# Light-chain and heavy-chain mutations on an M17 aminopeptidase N-terminal domain

Target, the leucyl aminopeptidase N-terminal domain-containing protein (peptidase M17 family) from Desulfuromonas: MTAPDLVEIPIDRIQGEVVAVLYFEDERPPRGPAALLDWRLNGVLTELLVQGRAAGHVGEQILVPNNGKLGADWALFLGGGRWEGRGKKSYRTLVEQALDTCRGLNLSRVGIGLTPLEGMGEGSAEKMVSQALGRRTVTDLECQLCLG

Starting antibody Fv, heavy chain then light chain: VH: EVQLQESGPSLVKPSQTLSLTCSVTGDSIFSSGVSWIRKFPGNKLEYMGYIKYSGRTFYHPSLKSRISITRDTSKNQHYLQLSSVTTEDTATYYCANRLLRYWGEGTLVTVSA VL: DIVLTQSPATLSVTPGDSVSLSCRASQSVDQNLHWYQQKSHESPRLLIKYASELQSGIPSRFSGSGSGTDFTLSINSVETEDFGMYFCQQDDVEPLTFGGGTKLEIK

Backbone model:
């Protein structure tokens, strides 16, 4: 299990099978990496949110095929719960859950887009991903990380 | 391989605006954002702020009233402006990527009447 | 802002000596503490990231340790090319901050 490959490119340009982003209960419209993927996918997430077919609850998963505008074959939107008021410990759990979901899909390689908490240094967010990748060693998962 | 290069005037008069350019070449993945750092005489380093690819900025609170960081994504250039300079702004100015793993060569700016 | 206090300010050594440089943070930064070397007329160079991870291309005589508030950069058998300034830097919390530096000089 290796550390993530921290990349300084937008989530929509990451190559591979899947790019994964988080969307939240209390962010309308979506923000950060999720907003960028949604914009490239013609507002598919926003439409589901407006219709009430998605809400951002923990456990929600939306898998959307590439429409020709992404570098990856699929976009995975993961519900992250509430964003406001989230502390560092809760954020670590969110990162762990996102990676566990990718492992549960039997992916060998994923691009993940995360936004650090307000005031959180990007180094702290990168380290949390590295620790989460090392937590389970049964399945190798190569991760490219975009911090938006 | 990534290269960052600072450019701009080496001498600025007090009360004027210091203006610098950071040009990024090599690997296009570093066009996503840059940080600005300065080193004072006496070897003190100060983090000044960053700009992300999205255009969002962060400024050190001590500089917030005087600093502006902008960019031109079509040119892979980022710009630092620091207004109302004094001799205490004399420093070597660096641009770097956001995690400070790759640094430019630095450019000395002297503020003197 | 998180204050990083480096000690000693100056360390005079003979090539071949082993040395340790200290960085102390005013509050916990977990492992989000990085070490840089800056030689005269050069830009800072990353040596150690995340307290103890040796950056690619950096000689193995450099090592780092610590977590929380107390961190150490160690140089085993100093070489003539190692003289210069050493800075710690934290990125756990914005704004990013640097220590005041330790000057490593020839005795």
């Amino acid at each position: 299990m290796t550390a993530p490959d921290l990349v300084e490119i937008p989530i929509d340009r990451i190559q591979g099978e899947v790019v994964a982003v988080l969307y939240f209960e209390d962010e309308r419209p979506p923000r950060g990496p999720a907003a960028l993927l949604d914009w490239r996918l013609n507002g598919v997430l926003t439409e589901l949110l407006v219709q009430g077919r998605a809400a951002g609850h923990v456990g929600e998963q939306i898998l959307v095929p590439n429409n020709g505008k992404l570098g990856a074959d699929w976009a995975l939107f993961l519900g992250g719960g509430r964003w406001e008021g989230r502390g560092k410990k809760s954020y670590r759990t969110l990162v762990e859950q996102a990676l566990d979901t990718c492992r549960g899909l039997n992916l060998s390689r994923v691009g993940i887009g995360l936004t650090p908490l307000e005031g959180m240094g990007e180094g702290s967010a990168e380290k949390m991903v590295s620790q989460a990748l090392g937590r389970r060693t049964v399945t190798d998962l190569e991760c490219q990380l975009c911090l938006g | 391989e990534v290269q960052l290069q600072e450019s701009g005037p080496s001498l600025v008069k007090p009360s004027q605006t210091l203006s610098l350019t950071c040009s990024v070449t090599g690997d296009s993945i570093f066009s996503s954002g840059v940080s600005w750092i300065r080193k004072f005489p006496g070897n003190k380093l100060e983090y000044m702020g960053y700009i992300k690819y999205s255009g969002r900025t962060f400024y050190h609170p001590s500089l917030k009233s005087r600093i502006s960081i902008t960019r031109d994504t079509s040119k892979n250039q980022h710009y630092l402006q620091l207004s109302s300079v004094t001799t205490e702004d004399t420093a070597t100015y660096y641009c770097a990527n956001r995690l400070l793993r790759y640094w430019g060569e630095g450019t000395l700016v002297t503020v003197s009447a | 802002d998180i204050v990083l206090t480096q000690s000693p300010a100056t360390l005079s050594v003979t090539p071949g000596d082993s040395v340790s440089l200290s960085c102390r943070a005013s509050q916990s930064v977990d492992q989000n503490l990085h070490w840089y070397q800056q030689k005269s007329h050069e830009s800072p160079r990353l040596l150690i990231k995340y307290a103890s991870e040796l950056q690619s291309g950096i000689p193995s005589r450099f090592s780092g340790s610590g977590s929380g508030t107390d961190f150490t950069l160690s140089i085993n058998s100093v070489e003539t090319e190692d003289f210069g300034m050493y800075f710690c830097q934290q990125d756990d919390v914005e704004p990013l901050t640097f220590g005041g530096g330790t000057k490593l000089e020839i005795k």

## The site

Every structure here was modelled, and every verdict on binding came from computed interface scores, not from an experiment. Whether any of these antibodies really binds is unknown. Numbering runs sequentially along each chain, so it won't match the usual antibody schemes.

The predicted site on the target combined an N-terminal loop (L6, E8, I9, P10), a glycine-rich loop (G119 to G121), the helical stretch after it (E122 to Q131), a basic patch (K88, R92) and the chain end (L147, G148). In the starting design, the heavy chain covered the N-terminal loop and the chain end, while the light chain covered the glycine-rich loop, the basic patch and much of the helix. Charge mattered on both sides: heavy-chain R98 paired with target E122, light-chain D30 and D92 with target K88, and light-chain E53 with target K127.

Each candidate below was built on the template, meaning the best design so far, and judged against it.

## CDR-L3, CDR-L1 and the tip of CDR-H2

The first candidate carried heavy-chain Y53F/light-chain E94L. Heavy-chain Y53 had packed on target P10. Light-chain E94, in CDR-L3, had packed on target G119 and shared a backbone-to-backbone hydrogen bond with it. With Y53F/E94L, the binder was expected to bind more tightly, so this became the template. F53 still packed on P10. L94 kept the backbone bond and now reached M120 as well as G119. Greasy leucine probably suited methionine better than a charged glutamate did, though two mutations arrived together here. Elsewhere, heavy-chain R98 gained a salt bridge with target E8, while heavy-chain S32 lost side-chain contact with that residue.

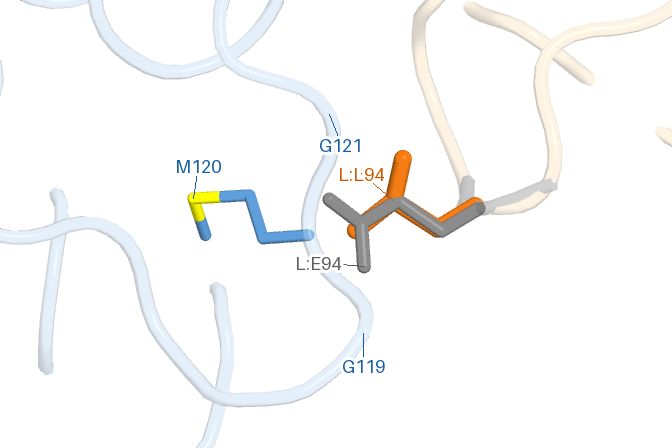
Close-up of light-chain E94L, with the old side chain in gray, the new one in orange and target residues G119, M120 and G121 in blue. Throughout, dashed lines are the polar contacts of just the one model drawn; the text goes by what most predictions agree on, which may be fewer bonds.

Next came light-chain Q31G, in CDR-L1. Q31 had packed on target K127, on the helix. Predicted affinity annotation (Q31G): decline from the template, which stayed as it was. G31 made no steady contact with the target. Glycine has no side chain, so the likely reason is simply that nothing was left to cover K127.

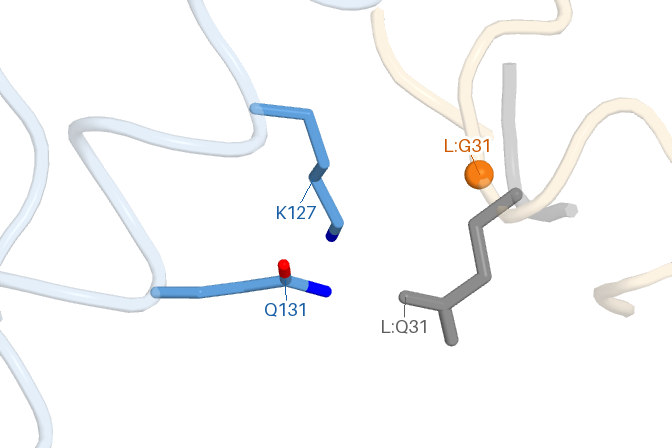
Close-up of light-chain Q31G beside target residues K127 and Q131.

Heavy-chain F53Y then put the original tyrosine back at the tip of CDR-H2, leaving light-chain L94 in place. F53 had been packing on target P10. Predicted annotation for F53Y: affinity-neutral, and the template was kept. Y53 packed on P10 just as F53 had. Both side chains are aromatic, and that seems to be what the proline responds to. This candidate also helps untangle the first one: with tyrosine restored, the design scored about the same, which suggests that E94L accounted for most of the earlier predicted gain.

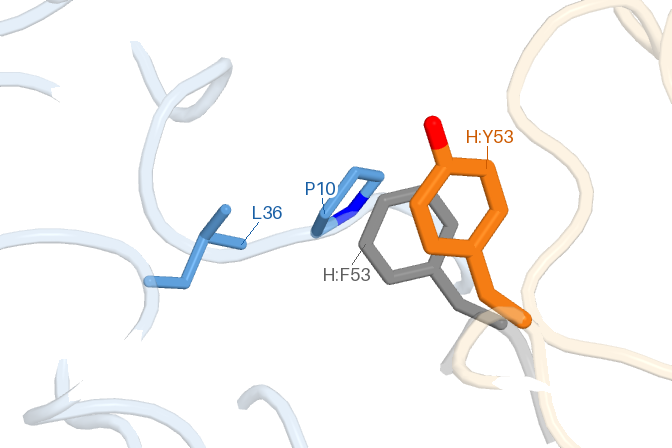
Close-up of heavy-chain F53Y beside target residues P10 and L36.

## CDR-L2, CDR-H3 and the base of CDR-L3

Light-chain Y50N changed a CDR-L2 residue with a lot of target around it. Y50 had packed on G123, E126 and K127, and its side chain had hydrogen-bonded to E126 and to the backbone of G123. With Y50N, the binder was expected to bind much less tightly, and the template stood. N50 kept only a marginal contact with E126. Asparagine is polar but far smaller than tyrosine and not aromatic, so it probably couldn't fill the same space. The salt bridge between light-chain D30 and target K88 was also lost, as was the one between heavy-chain R98 and target E8. A few new contacts from heavy-chain N97 and L99 and light-chain N32 evidently didn't compensate.

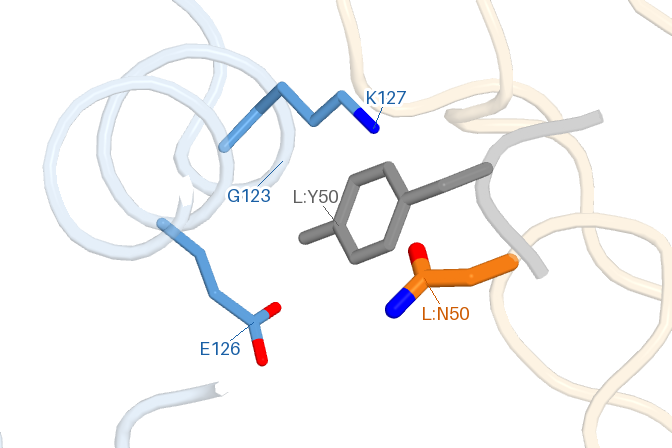
Close-up of light-chain Y50N beside target residues G123, E126 and K127.

The following candidate was heavy-chain R98P/light-chain V93L. In the template, R98 in CDR-H3 formed salt bridges with target E8 and E122, packed on E122 and hydrogen-bonded to the backbone of L147. Light-chain V93 had only grazed G119 and G121. Predicted affinity annotation (R98P/V93L): decline from the template, which was not replaced. P98 packed on E8 but could offer no charge to either glutamate, while L93 grazed the same two glycines as before. The lost charge pairing is the likeliest cause, although the pair was never separated. Light-chain Q31 also lost its packing on K127, and D92 its hydrogen bond to S124.

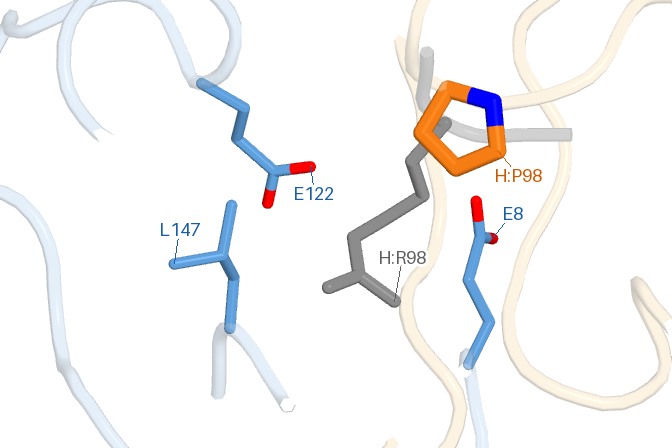
Close-up of heavy-chain R98P beside target residues E8, E122 and L147.

Light-chain D91G was tried alone, at a CDR-L3 position where D91 had packed on target G123. Predicted annotation for D91G: affinity-reducing, so the template carried on unchanged. G91 only skimmed G121, G123 and S124. The missing side chain probably left the contact with G123 too thin. Heavy-chain R98 also lost its salt bridge with target E8, while heavy-chain F30 picked up packing on P10.

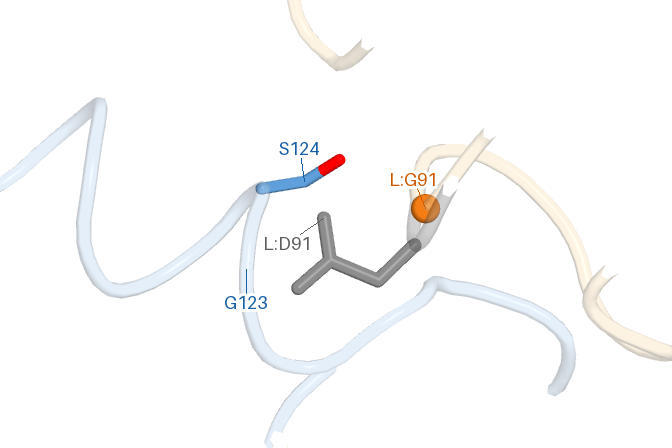
Close-up of light-chain D91G beside target residues G123 and S124.

Heavy-chain R98M/light-chain L94Y returned to two positions already discussed. R98 still had its salt bridges with target E8 and E122 and its bond to the L147 backbone, and L94 still packed on G119 and M120. With R98M/L94Y, the binder was expected to bind less tightly, and the template remained. M98 kept its packing on E122 but neither salt bridge nor the bond to L147. Y94 held on to the backbone bond with G119, and its packing moved to M120 and G121. As methionine carries no charge, the loss at 98 is a reasonable suspect, but this candidate alone can't say how much Y94 contributed.

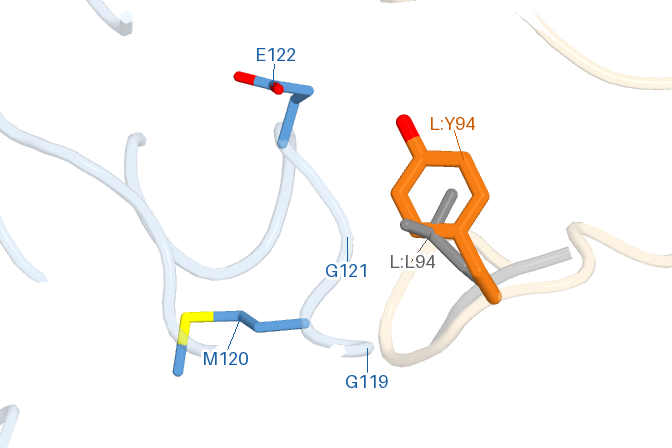
Close-up of light-chain L94Y beside target residues G119, M120, G121 and E122.

## CDR-L3 and CDR-L2 revisited, with the base of CDR-H2

Light-chain D91L/L94K altered two CDR-L3 residues at once. D91 had packed on target G123, and L94 had packed on G119 and M120 while holding its backbone bond to G119. Predicted affinity annotation (D91L/L94K): steep decline from the template, which was retained. Neither L91 nor K94 could be placed reliably against the target, so there are no new contacts to explain the drop, and the two mutations can't be told apart.

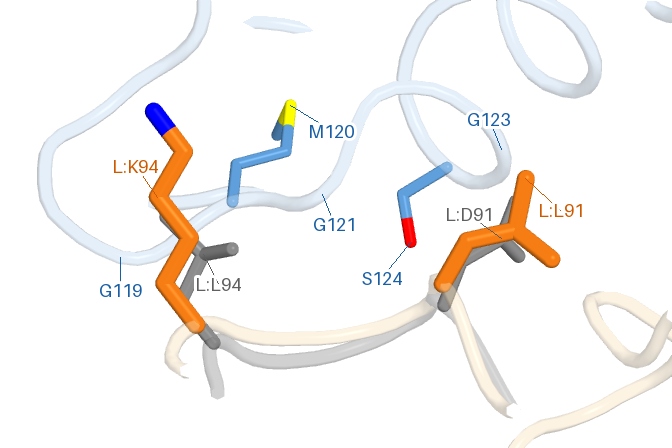
Close-up of light-chain D91L/L94K beside target residues G119, M120, G121, G123 and S124.

Light-chain Y50S tested a still smaller side chain in CDR-L2, where Y50 continued to pack on target G123, E126 and K127 and to hydrogen-bond to E126 and the G123 backbone. Predicted annotation for Y50S: strongly affinity-reducing, with no change of template. S50 made no steady contact with the target. Serine is probably just too small to replace tyrosine here. Light-chain K49 did form a salt bridge with E126, but that evidently fell short of making up the loss.

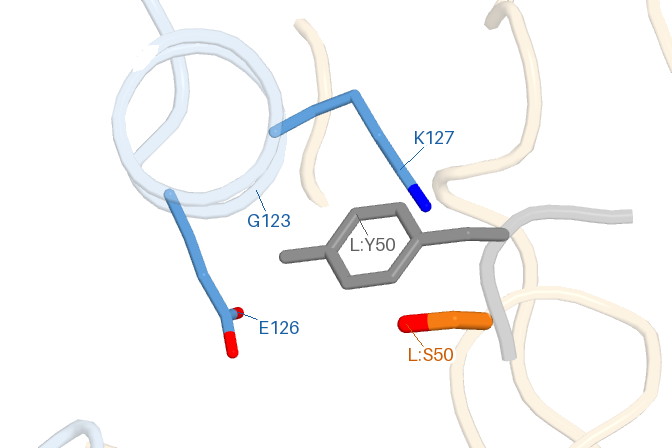
Close-up of light-chain Y50S beside target residues G123, E126 and K127.

Heavy-chain K52R/light-chain Y50L came next. In the template, K52 at the base of CDR-H2 formed a salt bridge with target E122, packed on G148 and hydrogen-bonded to its backbone. Y50 had the contacts described above. With K52R/Y50L, the binder was expected to bind far less tightly, so the template held. Neither new side chain had a trustworthy position. Losing Y50 had been costly by itself in two earlier candidates, so leucine there may well explain much of this result, but K52R can't be judged from it.

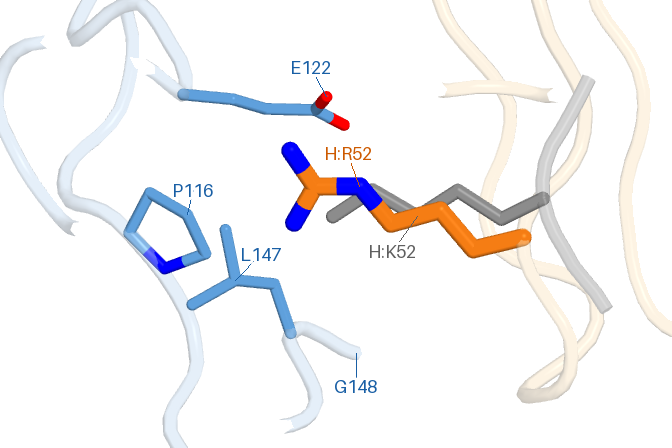
Close-up of heavy-chain K52R beside target residues P116, E122, L147 and G148.

## CDR-L1 at the basic patch, then CDR-H1 and the CDR-H3 tip

Light-chain D30E swapped one acid for another in CDR-L1, where D30 had formed a salt bridge with target K88. Predicted affinity annotation (D30E): improvement over the template, and E30 was carried forward. E30 kept the salt bridge with K88 and added one with R92. Glutamate has the same charge on a longer side chain, which probably let it serve both basic residues.

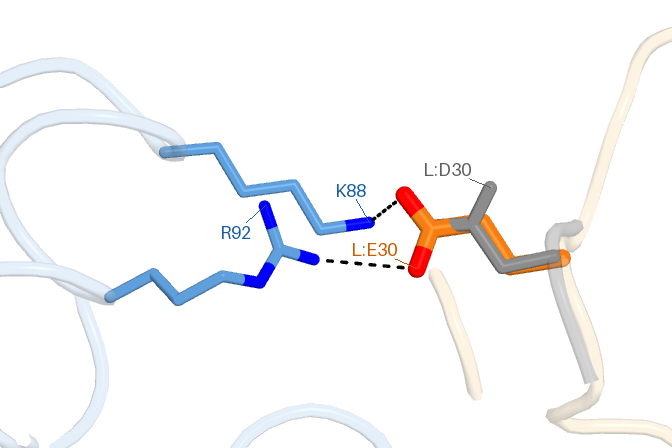
Close-up of light-chain D30E beside target residues K88 and R92.

On that new template, light-chain V29I/Q31E changed the two residues flanking E30. V29 had no steady contact with the target, and Q31 packed on K127. Predicted annotation for V29I/Q31E: affinity-neutral, and the template was kept. I29 still touched nothing steadily, while E31 formed a salt bridge with K127. An acid facing a lysine is sensible chemistry, yet the contacts don't show why it brought no predicted gain.

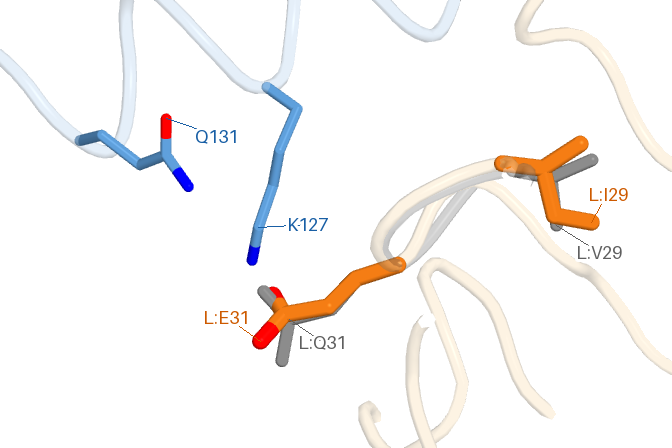
Close-up of light-chain V29I/Q31E beside target residues K127 and Q131.

Heavy-chain S31T/L99F moved to the N-terminal loop. S31 in CDR-H1 had packed on target I9 and P10 and hydrogen-bonded to the backbone of E8 and I9. L99 in CDR-H3 had packed on L6 and E122. With S31T/L99F, the binder was expected to bind less tightly, and the template survived. T31 retained only slight contact with E8 and I9, while F99 packed on L6 and E8 instead of L6 and E122. Heavy-chain R98 also lost its bond to the L147 backbone. Threonine's extra bulk may have disturbed a snug fit, but either mutation could be responsible.

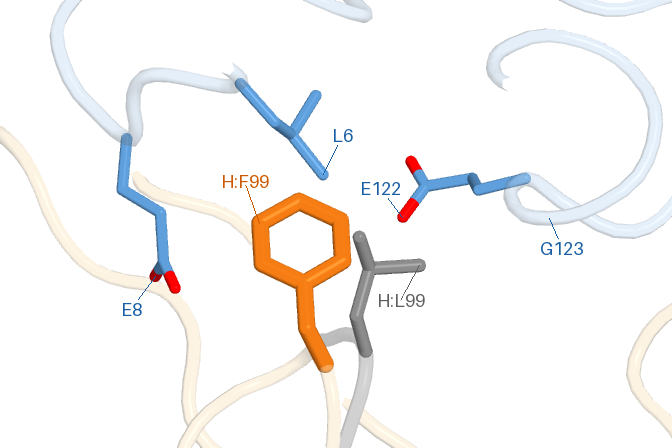
Close-up of heavy-chain L99F beside target residues L6, E8, E122 and G123.

Heavy-chain S31P/light-chain D92Y paired the same CDR-H1 serine with a CDR-L3 acid. S31 had the contacts just described. D92 had a salt bridge with target K88, a hydrogen bond to S124 and a backbone-to-backbone bond with G121. Predicted affinity annotation (S31P/D92Y): large decline from the template, which stayed in place. Neither P31 nor Y92 had a dependable position. Tyrosine can't supply the negative charge that faced K88, which may be part of the story, but the two effects remain mixed.

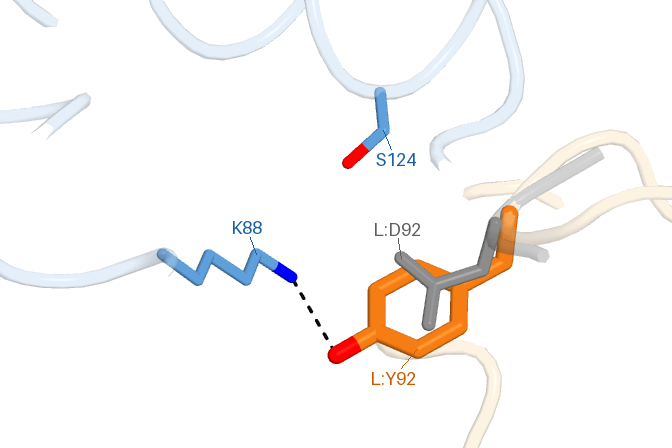
Close-up of light-chain D92Y beside target residues K88 and S124.

## The design that came out ahead

The best predicted design was the D30E candidate, which differs from the start by heavy-chain Y53F and light-chain E94L and D30E. It was predicted to bind better than the starting antibody.

Final antibody Fv, heavy chain then light chain: VH: EVQLQESGPSLVKPSQTLSLTCSVTGDSIFSSGVSWIRKFPGNKLEYMGYIKFSGRTFYHPSLKSRISITRDTSKNQHYLQLSSVTTEDTATYYCANRLLRYWGEGTLVTVSA VL: DIVLTQSPATLSVTPGDSVSLSCRASQSVEQNLHWYQQKSHESPRLLIKYASELQSGIPSRFSGSGSGTDFTLSINSVETEDFGMYFCQQDDVLPLTFGGGTKLEIK

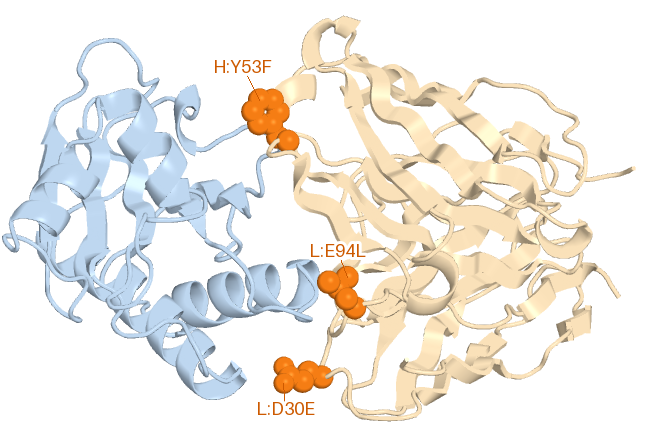
The whole final complex, with the target in pale blue, the binder in pale orange and the side chains that differ from the start as orange spheres.

## What this target wants from a binder

The predictions favor a large aromatic at light-chain 50, against target G123, E126 and K127. Asparagine and serine each fell far behind there, and leucine did too, though in a pair. Facing the basic patch, they favor an acid at light-chain 30, with glutamate ahead of aspartate because it could reach both K88 and R92. Keeping the acid at light-chain 92 looks prudent, though its only replacement came alongside another mutation.

At light-chain 94, leucine was favored over glutamate beside G119 and M120; tyrosine and lysine appeared only in weaker pairs. Light-chain 91 should keep its aspartate, since glycine alone lowered the prediction. Light-chain 31 needs a side chain that can meet K127: glutamine served, glutamate did about as well alongside V29I, and glycine did not.

On the heavy chain, the predictions favor a positive charge at 98, facing E8 and E122, as both uncharged replacements scored worse, each within a pair. Position 53 accepts either phenylalanine or tyrosine against P10. Serine at 31 and leucine at 99 are best left alone, with the caveat that neither was tested singly. Lysine at 52 makes good contacts with E122 and G148, but whether arginine could replace it remains open.

In short, avoid shrinking light-chain Y50, stripping charge from the residues that face charged partners, or emptying the small contacts along the helix.